# A minibinder for a tetratricopeptide repeat protein from Oxalobacteraceae

Target sequence: MKTLSPQCIEALQILSHQYLRQGKADRAEPLLELLSAIEPVNNEIRLALAYAFLCNDRPVEALKTLSALHVARHSIAHFLRGRALAQTGKTQDARTEFARYSMLHKQAALRSMPIKPVGTPTIMKRP

Starting binder: MSDEAERKILKLVLKELKRLGGKDFDEDDFKKLKGKDFLEAMKKIVAKSDKNVDSIEKIFRKNDV

Structure prediction before any mutation:
């Protein structure tokens, strides 16, 4: 079975992400549904689709979309789940998800900190 | 997928580019472009359509996904 060219997929992603940036989730959602059908295992498309569902006041669909993700590696999925749970009135469950997002976000920031070179002593070059 | 599916997607892409770019979009210019040149021209149209940038990039950072 022949797959679509990578350029076609990227073109649709550019358009859908631009519509989301402009606050036009109603235009973005159909493009993201098409992309999700083309690449069902693409987590970036799935996350963008869930966000579009939330903007269009469809939190149950967003939760369904997010349920297929391996959430331990995707802190933003916890943020999106939190928003969806809040929109359905499950405030305490939403707070749990936002706390998980915050914890994973802090871990990502700490991992980006510079690591001192091993074997290179820091001889204060300033007098 | 077939050549027909790719042609339908191209028509959809051009329709959305016309909506985003308005007067800045020239379909004849885009019909001559292939591959990466097409994508680069798309990015220019998209960049010009950005008058009020939202903070959407904070949601889809590569390190978090």
């Amino acid at each position: 079975m022949k797959t679509l060219s990578p350029q076609c997929i990227e073109a649709l992603q550019i358009l859908s992400h631009q519509y989301l940036r402009q606050g036009k989730a109603d235009r973005a959602e159909p493009l993201l549904e098409l992309l999700s059908a083309i690449e069902p295992v693409n987590n970036e498309i799935r996350l963008a689709l869930a966000y579009a569902f939330l903007c269009n006041d469809r939190p149950v669909e967003a939760l369904k979309t997010l349920s297929a993700l391996h959430v331990a590696r995707h802190s933003i999925a916890h943020f999106l789940r939190g928003r969806a749970l809040a929109q359905t009135g499950k405030t305490q469950d939403a707070r749990t998800e936002f706390a998980r997002y915050s914890m994973l976000h802090k871990q990502a920031a700490l991992r980006s900190m510079p690591i001192k070179p091993v074997g290179t002593p820091t001889i204060m070059k300033r007098p | 997928m077939s050549d027909e599916a790719e042609r339908k997607i191209l028509k959809l892409v051009l329709k959305e580019l016309k909506r985003l770019g308005g007067k800045d979009f020239d379909e004849d210019d885009f019909k001559k472009l292939k591959g990466k040149d097409f994508l680069e021209a798309m990015k220019k149209i998209v960049a010009k359509s950005d008058k009020n940038v939202d903070s959407i990039e904070k949601i889809f950072r590569k390190n978090d996904v």

All structures and binding outcomes here are computed predictions, not measurements.

## The binder's fourth helix

The first trial changed the binder's valine 46 to tyrosine and phenylalanine 60 to methionine. Val46 had rested on target Gln18, and Phe60 on target Leu47, Ala48 and Tyr51. The pair greatly impaired predicted binding. No reliable pose emerged to explain why, and the starting design remained the baseline, the best so far.

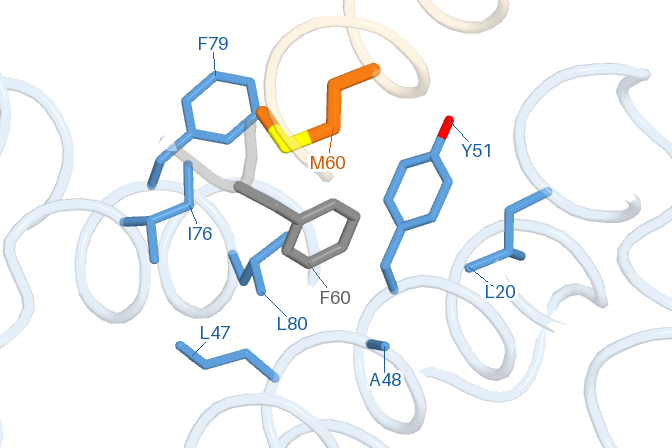
Phenylalanine 60 to methionine, overlaid on the earlier pose near target Leu47, Ala48 and Tyr51, with the old side chain gray, the new orange and target residues blue. Here and below, any dashes link polar atoms that lie close in one sampled model; the discussion ignores those that don't recur across predictions.

The second trial changed methionine 1 to valine, arginine 19 to methionine, glutamate 57 to tyrosine and phenylalanine 60 to tryptophan. Met1 had no lasting contact, Arg19 lay against the target's like-charged Arg27, and Glu57 formed a salt bridge with target Arg21. With these substitutions, predicted affinity fell sharply. The pose was again too uncertain to interpret.

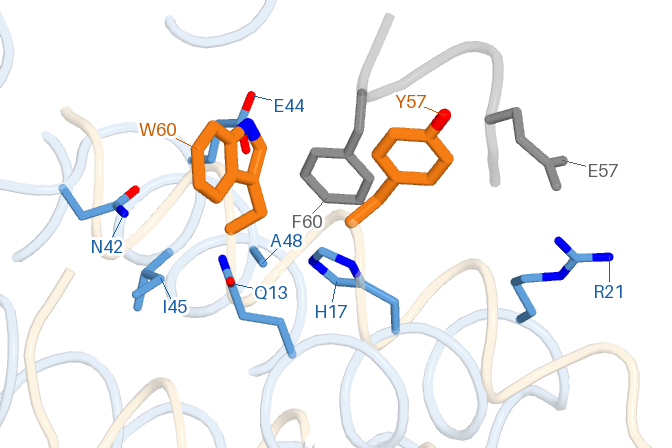
Phenylalanine 60 to tryptophan and glutamate 57 to tyrosine, overlaid on the earlier pose near target His17, Arg21 and Ala48.

The third trial changed serine 55 to proline, isoleucine 56 to lysine, arginine 61 to leucine and aspartate 64 to isoleucine. Only Ile56 had made substantial contact, with target Leu20, Arg21 and Tyr51. The variant seemed in the model to bind more strongly, and it became the baseline.

Leu61 took over Ile56's partners, while Pro55 and Lys56 made no steady contact. Ile64 occupied Phe60's former site, and Phe60 now lay against target Tyr51, Ile76, Phe79 and Leu80. Replacing charged side chains with aliphatic ones probably let the helix cover more hydrophobic surface, although no single substitution could be credited.

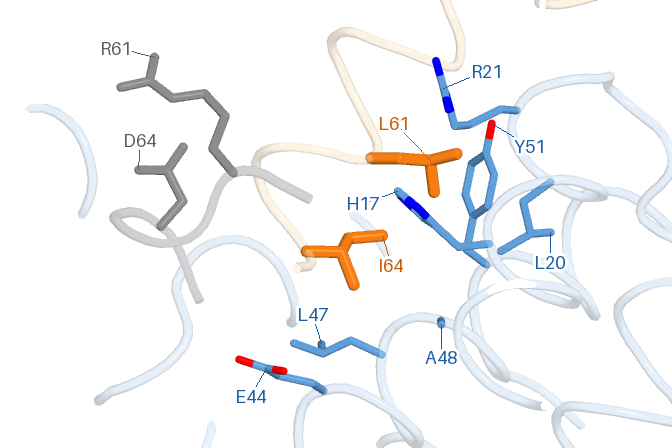
Aspartate 64 to isoleucine and arginine 61 to leucine, overlaid near target Leu20, Arg21, Leu47, Ala48 and Tyr51.

The fourth trial changed arginine 19 to glycine, valine 53 to tyrosine, aspartate 54 to asparagine and phenylalanine 60 to glycine. Besides the contacts of Arg19 and Phe60, this involved target Arg21, which touched Val53 and shared a backbone hydrogen bond with Asp54. The prediction was a much worse binder. The pose shifted, Gly19 and Asn54 lost contact, Tyr53 moved to target Ile14, and Gly60 made only a backbone hydrogen bond to target His17. Removing the ring from the hydrophobic patch plausibly contributed.

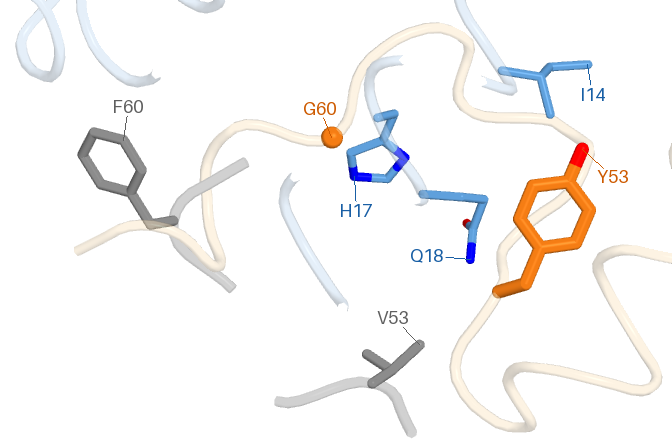
Phenylalanine 60 to glycine and valine 53 to tyrosine, overlaid near target Ile14, His17 and Gln18.

The fifth trial changed glutamate 6 to aspartate, aspartate 50 to proline, phenylalanine 60 to leucine and valine 65 to glutamate. On the target, Glu6 had touched Ser5 and Cys8, Asp50 had bonded to Gln18 and Arg21, and Val65 had met His17. The set barely moved predicted binding and was not retained. Asp6 kept its partners, and Leu60 kept most of the hydrophobic patch. Pro50 lost the salt bridge to target Arg21, but Glu65 formed one, perhaps compensating.

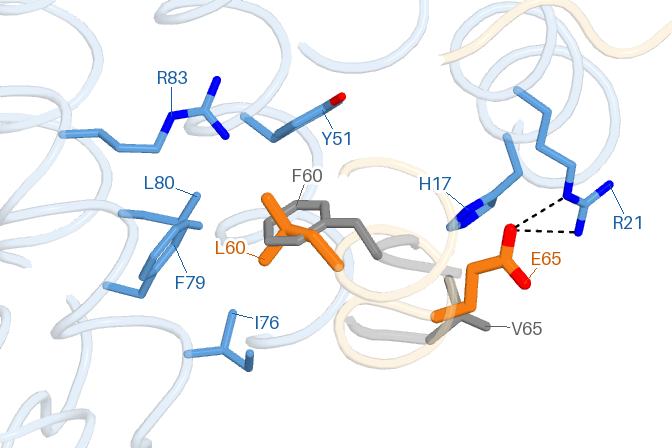
Phenylalanine 60 to leucine and valine 65 to glutamate, near target His17, Arg21, Tyr51, Ile76 and Phe79.

## The surface around target Leu15 and Gln18

The sixth trial changed leucine 17 to threonine and isoleucine 59 to serine. Leu17 had rested on target Leu15, while Ile59 had no lasting contact. With both in place, predicted affinity rose, and this design became the baseline. Thr17 only grazed target Leu15, Ser59 stayed clear, and the binder's Val13 gained contact with target Leu12. The first helix may have settled more favorably, but the contacts offered no clear explanation.

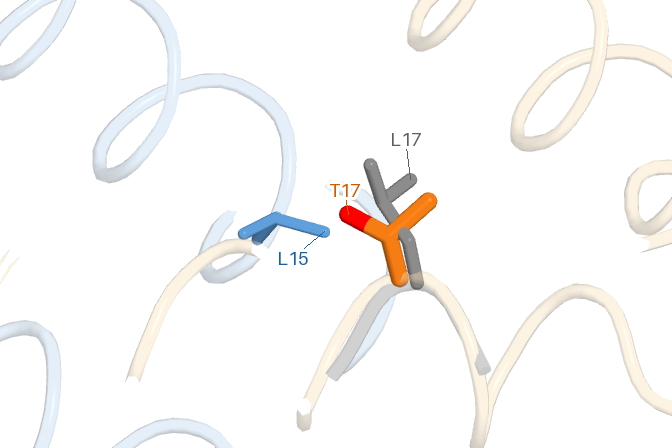
Leucine 17 to threonine, beside target Leu15.

The seventh trial changed valine 46 to tyrosine and aspartate 50 to methionine. Val46 now sat against target Ile14 and Gln18, with a backbone hydrogen bond to the latter, and Asp50 bonded to target Gln18 and Arg21. The variant appeared in the model to bind far less strongly than the baseline. Met50 merely leaned on target Arg21. Tyr46 lost the hydrogen bond and reached target Leu15, which the binder's Val13 no longer touched, suggesting that the ring crowded the first helix.

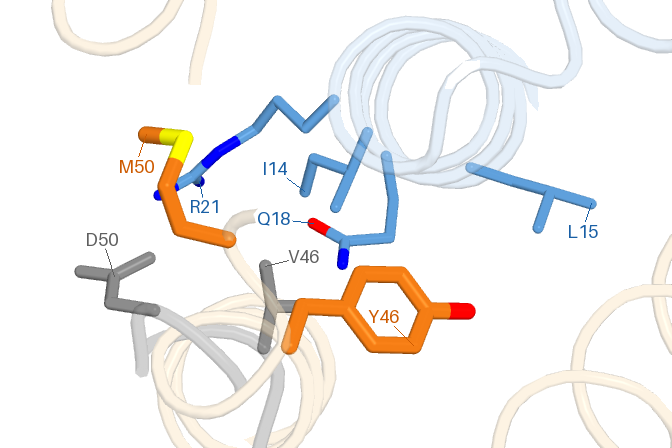
Valine 46 to tyrosine and aspartate 50 to methionine, overlaid near target Ile14, Leu15, Gln18 and Arg21.

The eighth trial repeated valine 46 to tyrosine and phenylalanine 60 to methionine on the newer baseline, where Phe60 covered target Tyr51, Ile76, Phe79 and Leu80. The computed result was a far weaker binder. Met60 retained only target Ile76 and Phe79. Tyr46 again reached target Leu15, and Val13 lost target Ala11, Leu12 and Leu15, so packing probably suffered at both sites.

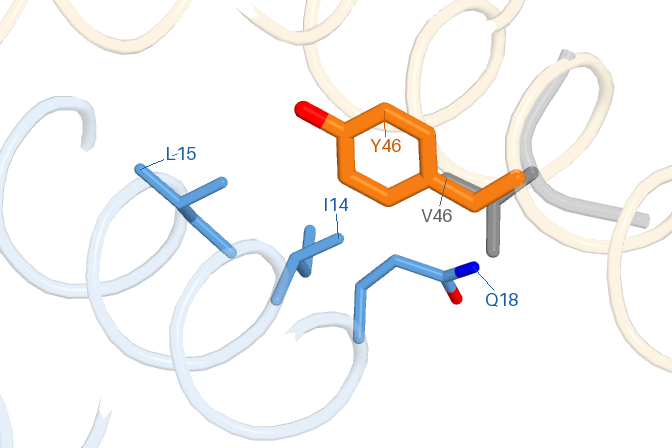
Valine 46 to tyrosine, overlaid near target Ile14, Leu15 and Gln18.

The ninth trial changed isoleucine 9 to tryptophan, valine 46 to threonine, serine 49 to leucine and valine 65 to tyrosine. On the target, Ile9 had touched Leu4 and Leu12, Ser49 had hydrogen-bonded to Gln18 and Gln22, and Val65 had met His17 and Glu44. The combination impaired predicted binding. Trp9 exchanged target Leu12 for Leu34, and Tyr65 added target Ala48. Thr46 and Leu49 touched only target Gln18, which lost its hydrogen bonds to binder positions 46, 49 and 50. Leaving that amide without these partners was a likely cost.

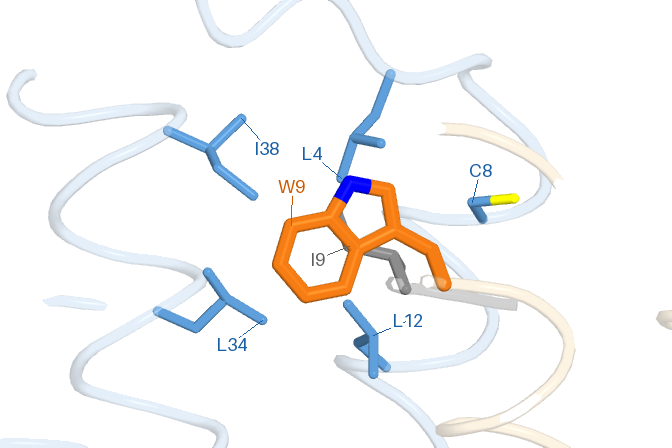
Isoleucine 9 to tryptophan, among target Leu4, Cys8, Leu12, Leu34 and Ile38.

The tenth trial changed serine 2 to threonine, serine 49 to valine, valine 53 to phenylalanine and phenylalanine 60 to methionine. Ser2 had no steady partner, while the others met the target's glutamines, Arg21 and hydrophobic patch, respectively. Once these were introduced, predicted affinity dropped steeply. Valine lacks serine's hydrogen-bonding hydroxyl, but without a dependable pose the cause remained open.

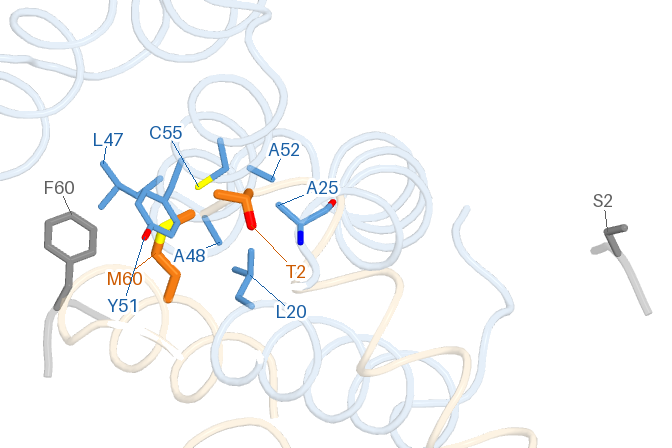
Phenylalanine 60 to methionine and serine 2 to threonine, overlaid on the earlier pose with target Leu20, Leu47, Ala48 and Tyr51.

The eleventh trial changed phenylalanine 30 to isoleucine, valine 46 to alanine, valine 53 to tyrosine and glutamate 57 to serine. Phe30 lay outside the interface, whereas Glu57 touched target Arg21 and Gly23 and hydrogen-bonded to target Tyr51. The variant seemed in the model to bind much more weakly. The pose moved: Ala46 lost target Ile14, Tyr53 turned to target Gln18, and neither Ile30 nor Ser57 made steady contact. Shrinking position 46 apparently offered no better fit than enlarging it, though the other substitutions clouded the comparison.

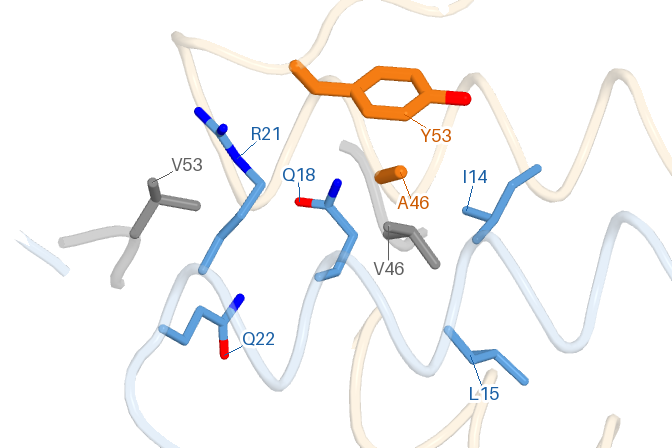
Valine 46 to alanine and valine 53 to tyrosine, near target Ile14, Gln18 and Arg21.

The twelfth trial changed valine 46 to tyrosine and valine 65 to isoleucine, at the contacts with target Ile14 and Gln18 and with target His17 and Glu44. The prediction was a considerably poorer binder. Ile65 kept only target His17, while Tyr46 reached target Leu15 and Val13 lost its partners. With so conservative a companion substitution, the tyrosine was the likelier cause.

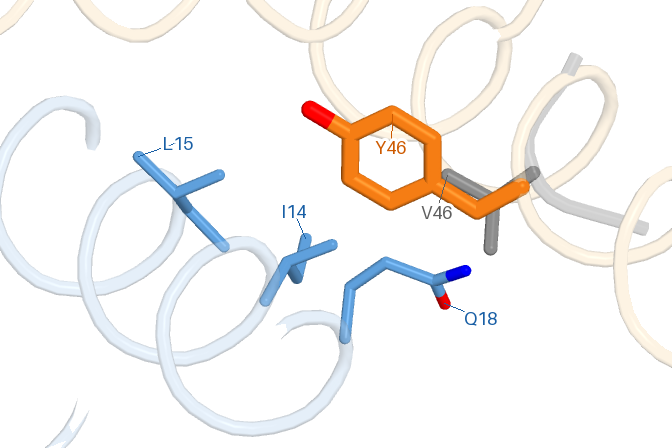
Valine 46 to tyrosine, overlaid beside target Ile14, Leu15 and Gln18.

## The region around target Arg21

The thirteenth trial changed aspartate 50 to lysine and valine 53 to isoleucine. Both original residues had met target Arg21, Asp50 through a salt bridge. The pair severely impaired predicted binding and yielded no trustworthy pose. A lysine beside the arginine could have turned attraction into repulsion.

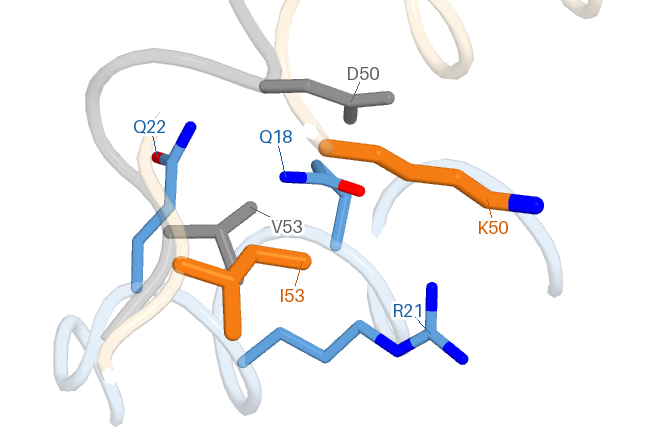
Valine 53 to isoleucine and aspartate 50 to lysine, near target Gln18, Arg21 and Gln22.

The fourteenth trial changed methionine 42 to phenylalanine and glutamate 57 to threonine. Met42 had lain across target Ala11, Ile14 and Leu15, and Glu57 had bonded to target Tyr51. With these in the binder, predicted affinity fell a long way. Phe42 kept the same partners and Thr57 kept the hydrogen bond, so local contacts explained little. Elsewhere, Leu39 lost target Ala11 and Glu6 lost target Ser5 and Cys8, perhaps because the rigid ring disturbed the fit.

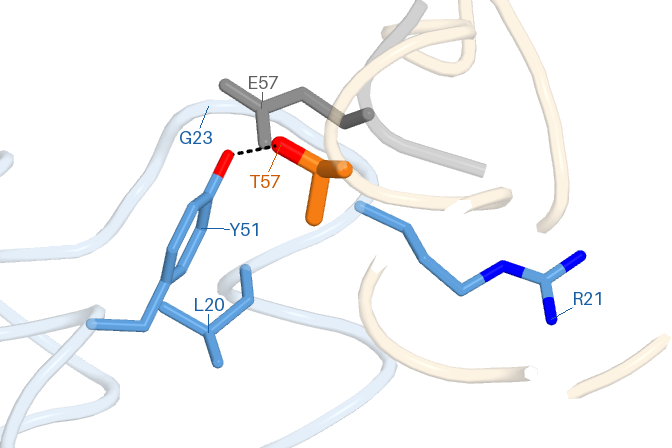
Glutamate 57 to threonine, near target Leu20, Arg21, Gly23 and Tyr51.

The fifteenth trial changed alanine 5 to glutamate and aspartate 50 to methionine. Ala5 had only brushed target Leu4, while Asp50 bonded to target Gln18 and Arg21. The variant appeared in the model to bind far less strongly. Glu5 found no partner, Met50 scarcely reached the target, and Glu57 lost target Arg21. Uncompensated loss of the carboxylate was a plausible cause, since proline had been tolerated here when Glu65 supplied another salt bridge.

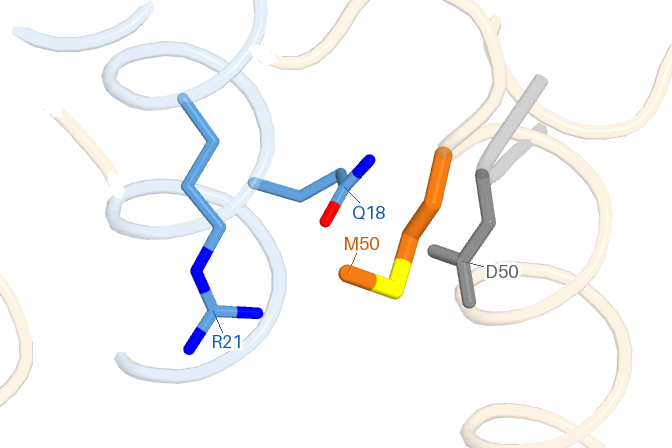
Aspartate 50 to methionine, beside target Gln18 and Arg21.

The sixteenth trial changed valine 46 to tyrosine and valine 53 to phenylalanine, the latter at the contact with target Arg21. The computed outcome was a much worse binder. Phe53 added target Gln22, but Tyr46 again extended to target Leu15 and Val13 lost its contacts, consistent with crowding.

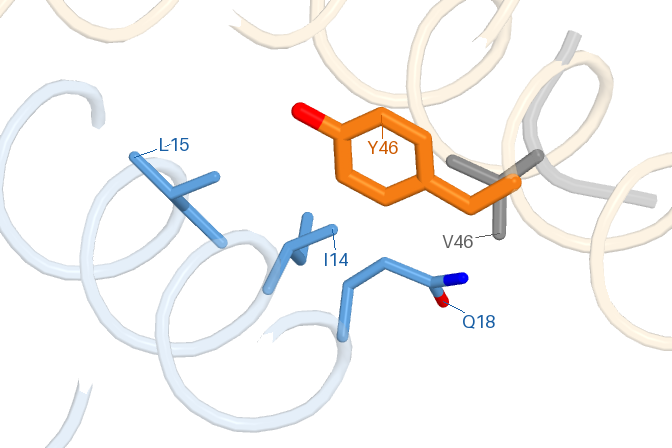
Valine 46 to tyrosine, overlaid against target Ile14, Leu15 and Gln18.

The seventeenth trial changed valine 46 to histidine, asparagine 52 to aspartate, glutamate 57 to asparagine and phenylalanine 60 to tyrosine. Asn52 had touched target Gln22, and Glu57 and Phe60 both met target Tyr51. The set greatly weakened predicted binding. Asn57 still bonded to target Tyr51, but Asp52 lost contact and Tyr60 lost target Ile76 and Leu80, possibly because its hydroxyl suited the nonpolar patch poorly. His46 reached target Leu15 and seemed to displace Val13, much as tyrosine had.

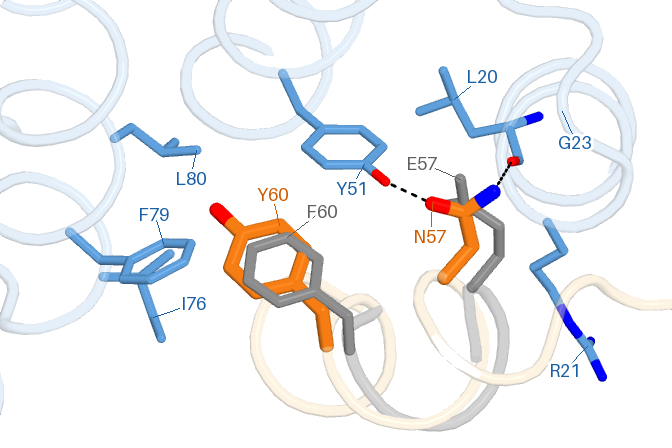
Glutamate 57 to asparagine and phenylalanine 60 to tyrosine, near target Arg21, Tyr51, Ile76, Phe79 and Leu80.

## The contacts of the binder's first and fourth helices

The eighteenth trial changed valine 13 to tyrosine and leucine 61 to tyrosine. Val13 had nestled among target Ala11, Leu12 and Leu15, and Leu61 among target Leu20, Arg21 and Tyr51. With both rings present, predicted affinity fell sharply. No credible pose resulted, though either site may have been too tight for tyrosine.

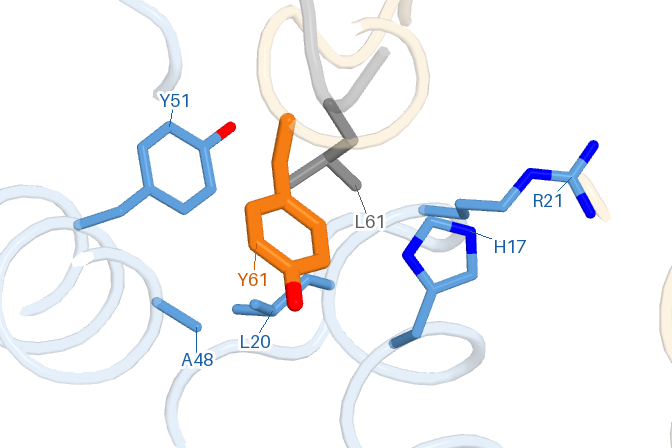
Leucine 61 to tyrosine, near target Leu20, Arg21 and Tyr51.

The nineteenth trial changed leucine 12 to methionine, arginine 19 to histidine, lysine 36 to leucine and isoleucine 64 to alanine. On the target, Leu12 had touched Leu31, Arg19 had met Tyr19 and Arg27, Lys36 had grazed Gln7, and Ile64 had covered Leu47, Ala48 and Tyr51. The variant seemed in the model to bind far more weakly. Met12 added target Leu34, His19 replaced a like-charge contact with a hydrogen bond to target Arg27, and Leu36 remained marginal. Ala64 lost all of isoleucine's packing, which probably outweighed those gains.

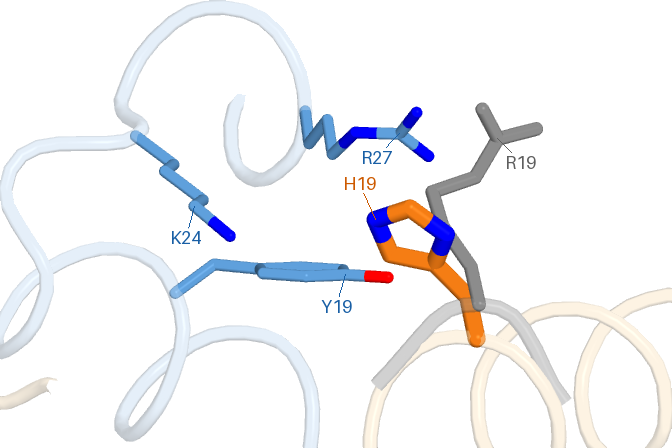
Arginine 19 to histidine, near target Tyr19, Lys24 and Arg27.

## The interface as a whole

The best design came from the sixth trial and carried leucine 17 to threonine, serine 55 to proline, isoleucine 56 to lysine, isoleucine 59 to serine, arginine 61 to leucine and aspartate 64 to isoleucine. It was predicted to bind far better than the start, with a confidently modelled interface.

Final binder: MSDEAERKILKLVLKETKRLGGKDFDEDDFKKLKGKDFLEAMKKIVAKSDKNVDPKEKSFLKNIV

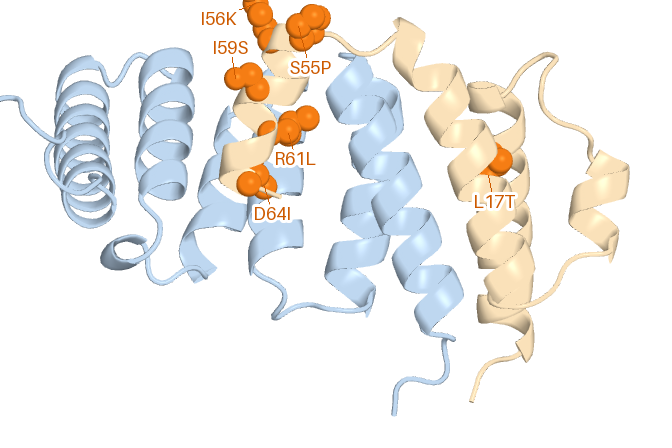
The final complex, with the target pale blue, the binder pale orange and side chains that differ from the start as orange spheres.

The predictions favored nonpolar side chains at binder positions 60, 61 and 64, covering the target patch around Leu20, Leu47, Tyr51 and Phe79. Phenylalanine, leucine and isoleucine served there, and leucine was tolerated at 60 in one combination. Along target Ala11, Ile14 and Leu15, they favored compact valines at binder positions 13 and 46 and flexible methionine at 42. Target Gln18, Arg21 and Gln22 were best met by the binder's Ser49, Asp50 and Val53, offering hydrogen bonds, a negative charge and a small nonpolar contact, with Glu57 bonding to target Tyr51.

The predictions disfavored rings at binder positions 13, 46 and 53, truncation at 60 or 64, and loss of the acid at 50 without a replacement. Because every trial combined substitutions, each preference remained an inference, best supported for avoiding tyrosine at 46.